A binder at this site has to cover exposed hydrophobic and aromatic side chains while also accommodating the charged groups and backbone hydrogen-bonding partners scattered among them. The target is NADH-quinone oxidoreductase subunit E from a Gammaproteobacteria bacterium, and the binder is a 63-residue minibinder that approaches it with two helices. All the complexes here are computer models, so the binding outcomes drawn from them are predictions, not measurements.

Target sequence: MLKRVREDQSKSGSSPSDRHSELTRFVDRVGGLMHALNWLKEEYGYVDASWIPTLADVFNISQAEVRGVISFYHDFKLKPPAVHTIKICQAEACQSLGARQLTKDIEAKFGTNLGSRTSDNRVELEAIYCLGLCAVGPSVQVDDRLIARATPDSVSLSIE

Starting binder sequence: DSKMKLLKQMIEYIDWAKIEIAFLGKKIANGTASESDISKFIRDKRNLKNAERFLKFFIKQLQ

The two are predicted to dock like this:
Amino acid sequence: MLKRVREDQSKSGSSPSDRHSELTRFVDRVGGLMHALNWLKEEYGYVDASWIPTLADVFNISQAEVRGVISFYHDFKLKPPAVHTIKICQAEACQSLGARQLTKDIEAKFGTNLGSRTSDNRVELEAIYCLGLCAVGPSVQVDDRLIARATPDSVSLSIE
Amino acid sequence: DSKMKLLKQMIEYIDWAKIEIAFLGKKIANGTASESDISKFIRDKRNLKNAERFLKFFIKQLQ
């Protein structure tokens, strides 16, 4: 019986048919649209607008509806992220542990403000609201790593 | 129509996310959560909050 060609195809879904097949695996999942959007963010770092027609087609909703969902979520960006994303917890519990001053120090160290990115596009600063981690605050997330009891130096060293 | 399909997608996600967050929260509380589990917990809580806010907005638009 037949050859098994289970190769690790590194196709990233550049063609419409490849994109369609990549997304159809989410159609039968409970809440599959959100799972597909999360997958795109994890796979490519953001949701490129060129995926919107395919998302709309696969889930049988309008492109405007897909855009509406994406625009409502800060985590679903339509632009490529900066090389590094520094997410600084703004929750009240972290503020009582010094997150306000940490935020100011990080802003000064990288030369940009919370909600913005450096002119060279290497670093962006983002607010997050930490749930369940404030006991070890102030907490910062650099890309996919959590830094407890964060300092400007520990954050800077994490990205070199 | 497409509005009802989107409504269904968002409600289903909200229900799934609540179950997933409770599961991950138990792993965090009992010390068995991996770094991946913690990252998913934070992500799913944010997504749930946003999904619930979107659903409230979307329902108003259906009038």

Each step edits the binder and is judged against the baseline, the best design up to that point.

Step 1 makes Q9->Y in helix 1 and F54->H in helix 2, and predicted affinity is similar to the baseline's. Q9 hydrogen-bonds to the backbone of target G32 and L33, whereas tyrosine bonds to the backbone of F59 and lies against F59 and I61. H54 keeps the phenylalanine's contacts with target V69 and F72. The new contacts may simply offset the lost ones, and neither edit is kept.

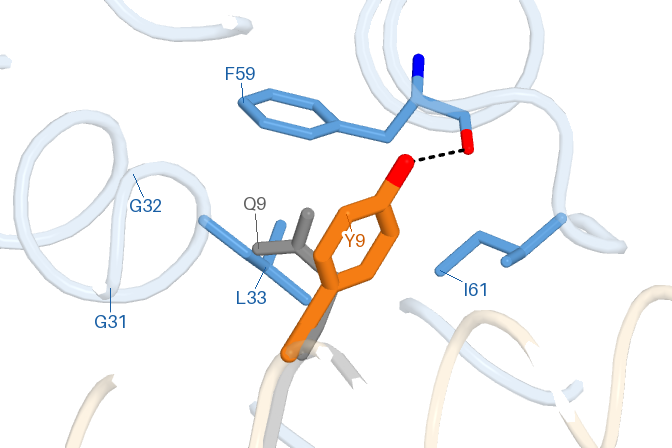
Q9->Y near target G32, L33, F59 and I61, with the old side chain gray, the new one orange and target residues blue. The close-ups each come from a single predicted structure, whose polar contacts are dashed; the discussion ignores those that don't recur across predictions.

In step 2, carrying N50->D in helix 2, the binder is predicted to interact more strongly than the baseline. The asparagine only rests against target Y73. Aspartate also touches F72 and H74 and hydrogen-bonds to both the backbone and side chain of H74, while binder R46 gains a salt bridge to target E126. A carboxylate is a good hydrogen-bond acceptor, which plausibly suits this loop. D50 joins the baseline.

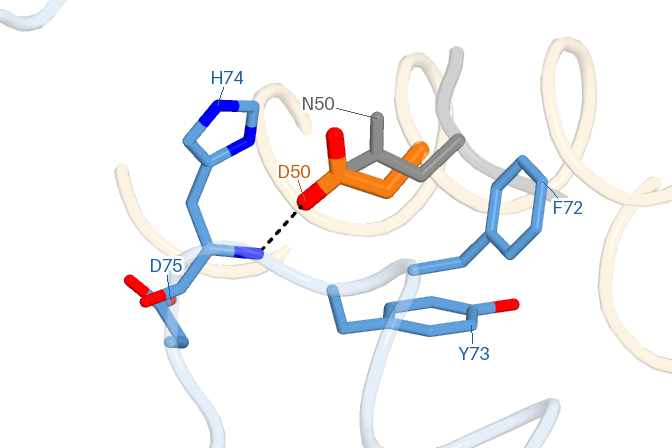
N50->D beside target F72, Y73, H74 and D75.

The step 3 variant, E12->M with E35->Q, shows improved predicted binding. In helix 1, methionine keeps the contact with target V30 but gives up the glutamate's hydrogen bond to the G31 backbone. Binder position 35, in helix 2, has no steady contact before or after. Both edits remove a negative charge, but the contacts do not explain the gain, and neither edit can be credited alone. Both are carried forward.

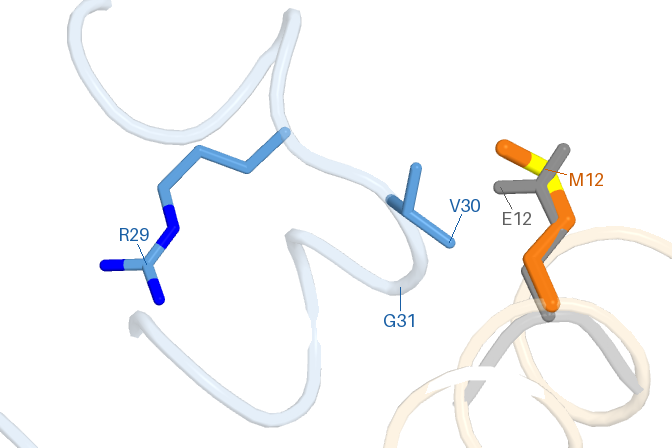
E12->M next to target R29, V30 and G31.

Step 4 pairs N47->D with K49->Q in helix 2, and predicted affinity is far lower. N47 lies against target M34 and Y73 and hydrogen-bonds to N38. Aspartate keeps that bond but loses M34 and brings a negative charge close to target D75. Q49 reaches target L131, where lysine had no steady contact. Repulsion from D75 is a reasonable suspect, though the pairing leaves it unproven. The baseline stands.

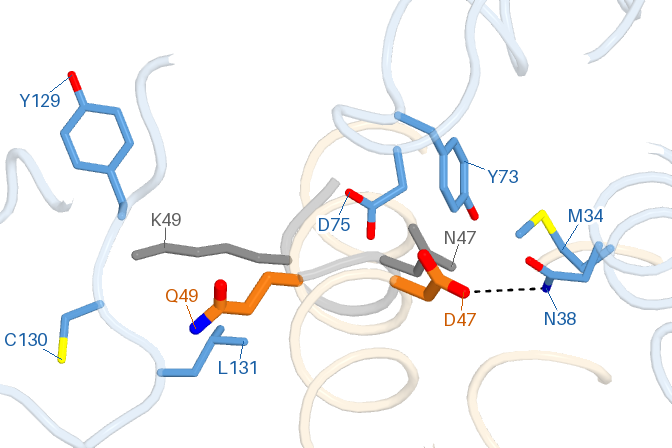
N47->D and K49->Q among target M34, N38, Y73, D75 and L131.

With S2->V and K49->F in step 5, the modelled interaction matches the baseline's. At the start of helix 1, valine still touches target I61 but trades serine's hydrogen bond to E65 for a nonpolar contact. F49 settles against target L131, while binder R46 loses its bridge to E126 and bonds to target Q141. The added hydrophobic contact brings no net gain, and both edits are dropped.

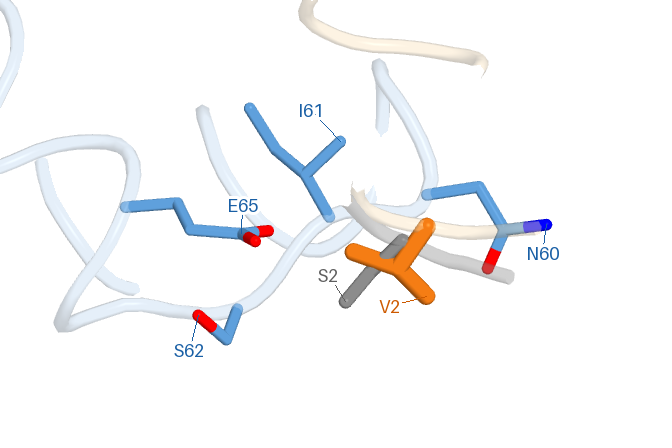
S2->V near target N60, I61, S62 and E65.

Step 6 combines L6->S and Q9->Y in helix 1, and the variant shows greatly reduced predicted binding. It has no reliable pose from which to read new contacts. In the baseline, L6 nestles among target I61, E65 and V69, a patch that small, polar serine would cover poorly. Since Y9 is tolerated in step 1, suspicion falls on losing the leucine, alone or together with Q9's backbone bonds. Neither edit is kept.

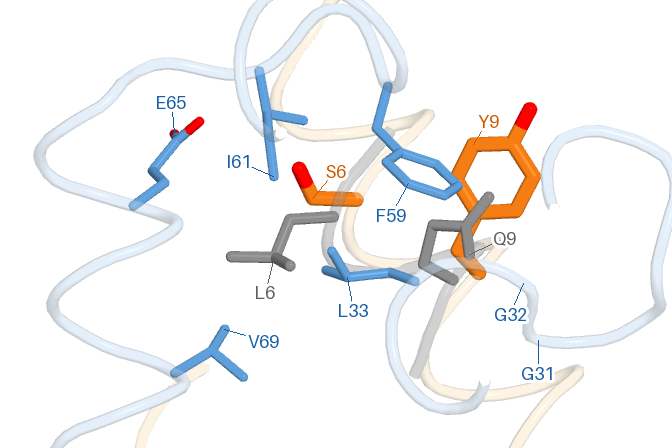
L6->S and Q9->Y, laid onto the earlier design's pose, near target G32, L33, F59, I61, E65 and V69.

Step 7 makes R43->K in helix 2, and predicted affinity is lower. Both side chains form a salt bridge with target E42, so the contacts offer no clear explanation. Arginine's broad guanidinium group may engage its surroundings better than lysine's single amine. R43 stays.

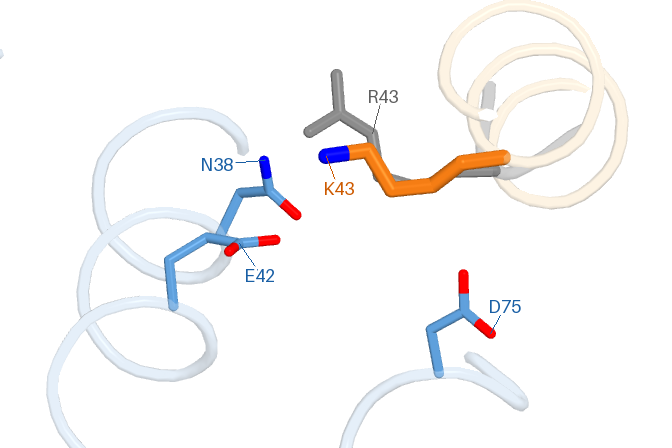
R43->K near target N38, E42 and D75.

Carrying W16->F and R53->L in step 8, the binder is predicted to interact far more weakly, and the model cannot place it with confidence. In the baseline, W16 in helix 1 rests on target H35, and R53 in helix 2 lies against target F72 and hydrogen-bonds to its backbone. Phenylalanine offers a smaller ring and leucine's side chain cannot donate that bond, so either loss could matter. Both are discarded.

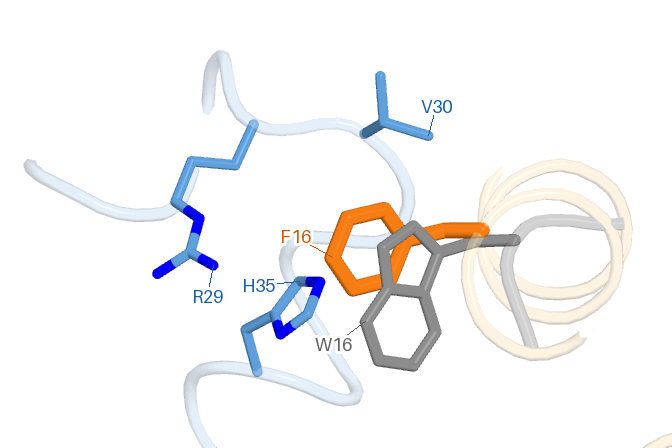
W16->F near target R29, V30 and H35.

The step 9 variant, K5->N with W16->Q in helix 1, shows sharply reduced predicted binding. N5 replaces lysine's contact with target N60 by a hydrogen bond to its backbone. Q16 leaves target H35 for V30, and helix 2 loses contacts with target M34, L131 and L133. A second setback involving W16 suggests its large ring helps seat the binder, although each comes with another edit. The baseline is unchanged.

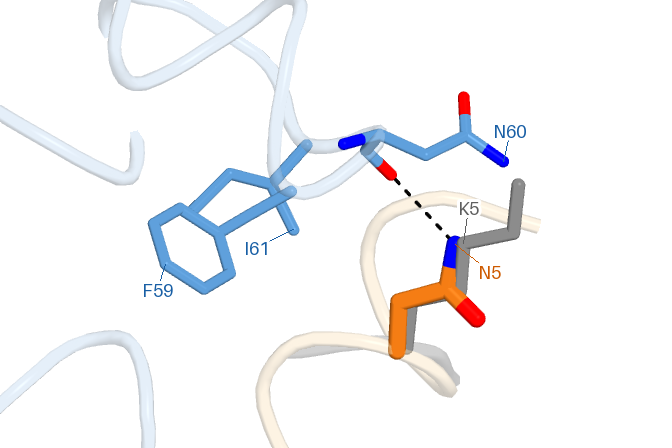
K5->N beside target F59, N60 and I61.

Step 10 makes N47->Y, and predicted affinity is similar to the baseline's. Tyrosine retains the hydrogen bond to target N38 and the contacts with M34 and Y73, and extends to D75 and F76. However, binder R46 loses its bridge to target E126, and binder D50 sits close to the like charge of D75. These costs may cancel the wider contact, and N47 stays.

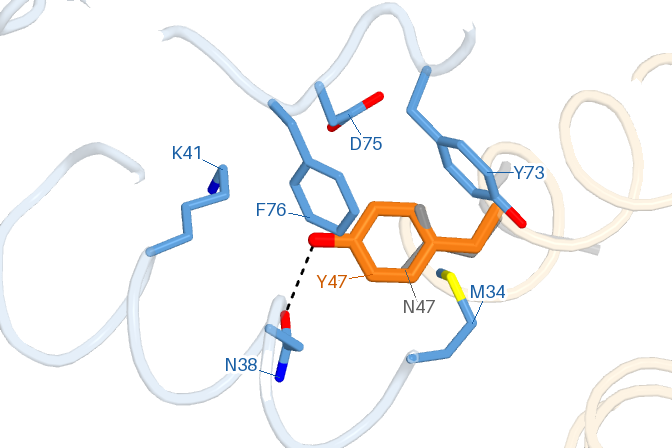
N47->Y among target M34, N38, Y73, D75 and F76.

With R46->Y in helix 2, step 11 gives a weaker modelled interaction. Arginine touches target H74 and forms salt bridges with D75 and E126, despite the nearby positive K87. Tyrosine instead lies against target I128 and L131. Hydrophobic contact apparently cannot replace charge pairing with these acids, so R46 is retained.

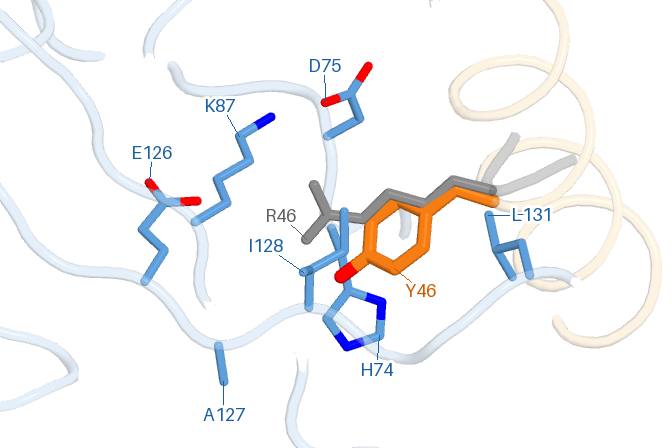
R46->Y near target H74, D75, K87, E126, I128 and L131.

The step 12 variant, A51->G with F57->A in helix 2, shows improved predicted binding. Glycine only grazes target Y73, which the alanine rested against, and A57 still touches target F72. Meanwhile binder M10 gains contacts with target V69 and Y73, and the backbone of binder K3 bonds to target E65. Trimming bulk may let helix 1 settle closer, though the share of each edit is unknown. Both enter the baseline.

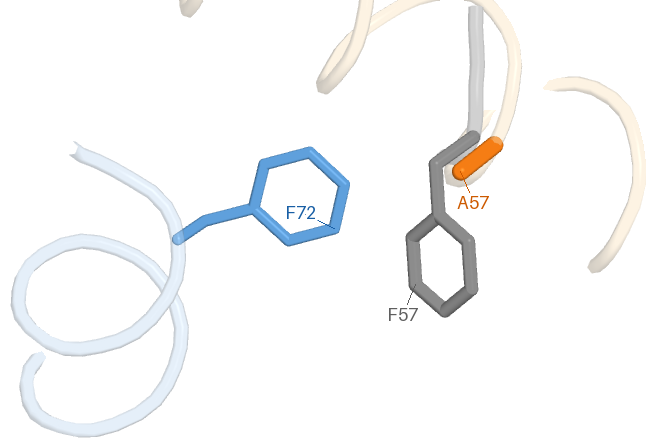
F57->A against target F72.

Step 13 makes G51->N, and predicted affinity is lower. Asparagine touches target Y73 and hydrogen-bonds to it, but binder M10 loses V69 and Y73, and binder Y13 loses a hydrogen bond to target N38. A larger side chain here seems to compete with helix 1 for the same surface, so a new bond need not mean a better design. G51 remains.

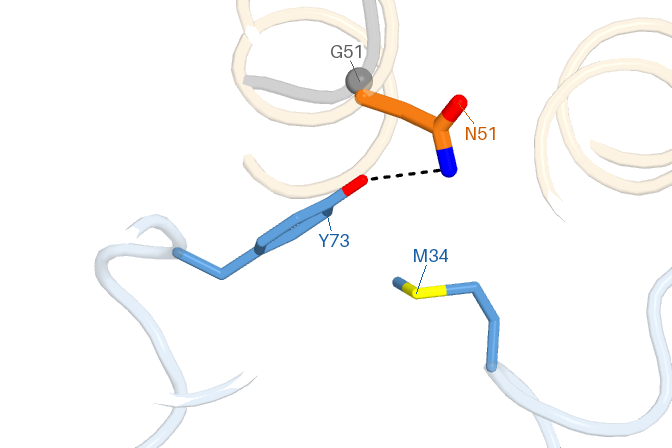
G51->N near target M34 and Y73.

Carrying M12->D in step 14, the binder is predicted to interact about as strongly as the baseline. Aspartate touches target V30 just as methionine does. Tolerance of such different side chains suggests that the gain in step 3 owes little to methionine's hydrophobicity. M12 stays.

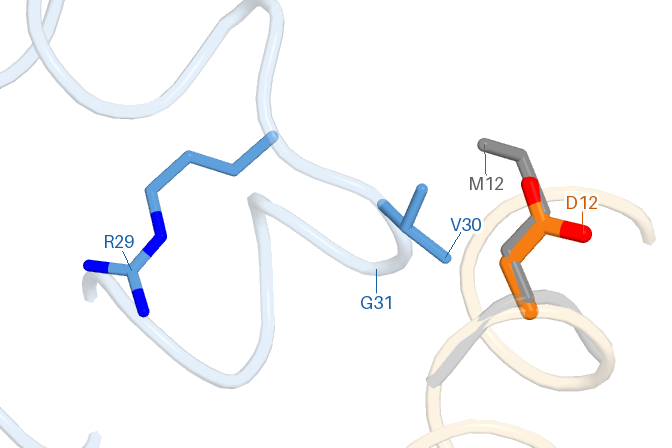
M12->D next to target R29, V30 and G31.

The step 15 variant, Q9->V with W16->Y, shows much weaker predicted binding. Valine barely reaches target G31 and L33 and cannot make glutamine's hydrogen bonds to the backbone. Y16 still rests on target H35, but binder Y13 loses its hold on H35 and N38. Either edit could be loosening this stretch of helix 1, and neither is kept.

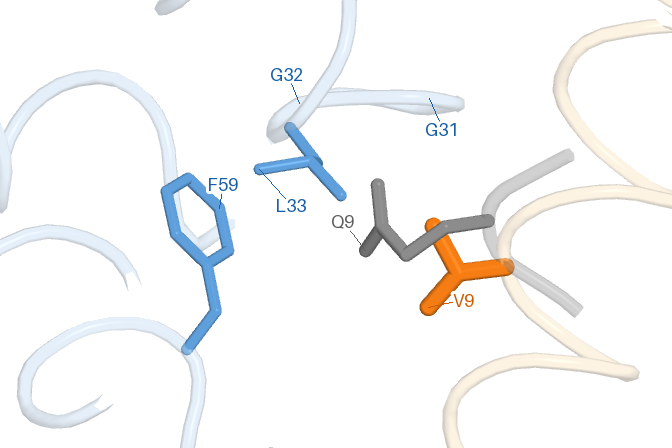
Q9->V near target G31, G32, L33 and F59.

Step 16 combines M12->D and N47->Y, and predicted affinity is similar to the baseline's. D12 keeps target V30, while Y47 again spreads to target D75 and F76 and now bonds to Y73 through its backbone. Binder R46 again loses target E126, binder D50 nears D75, and binder Y13 loses its bond to N38. Edits that are neutral separately remain so together, and the baseline stands.

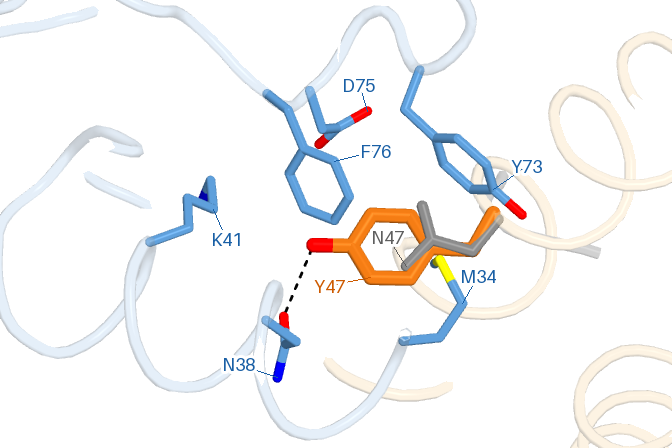
N47->Y surrounded by target M34, N38, K41, Y73, D75 and F76.

The best design is the one from step 12, carrying E12->M, E35->Q, N50->D, A51->G and F57->A. It is predicted to bind far better than the starting design, with a confidently modelled interface in which binder Q35 now also touches target L146 and bonds to its backbone.

Final binder sequence: DSKMKLLKQMIMYIDWAKIEIAFLGKKIANGTASQSDISKFIRDKRNLKDGERFLKAFIKQLQ

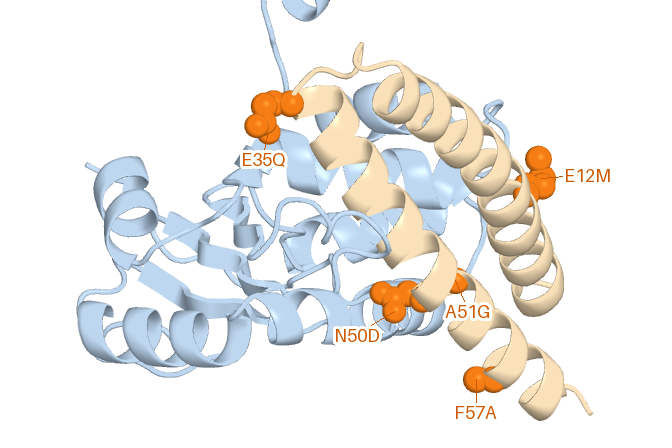
The final complex, with the target pale blue, the binder pale orange and side chains that differ from the start as orange spheres.

On binder helix 1, the predictions favor leucine at 6 against target I61 and V69, a side chain at 9 long enough to hydrogen-bond to the target backbone, and tryptophan at 16 over H35, although all of this rests on paired edits. Binder M10 and Y13 cover target M34 and its neighbors, and position 12 accepts either methionine or aspartate.

On helix 2, they favor arginine at 43 near target N38 and E42, arginine at 46 for D75 and E126, and aspartate at 50 for H74. Position 47 suits a neutral residue that can bond to target N38. Small residues at 51 and 57 are favored as a pair, and R53 on target F72 is best left in place until tested alone. The predictions argue against an acid at 47 near target D75, against added bulk at 51, and against trading R46's salt bridges for hydrophobic contact.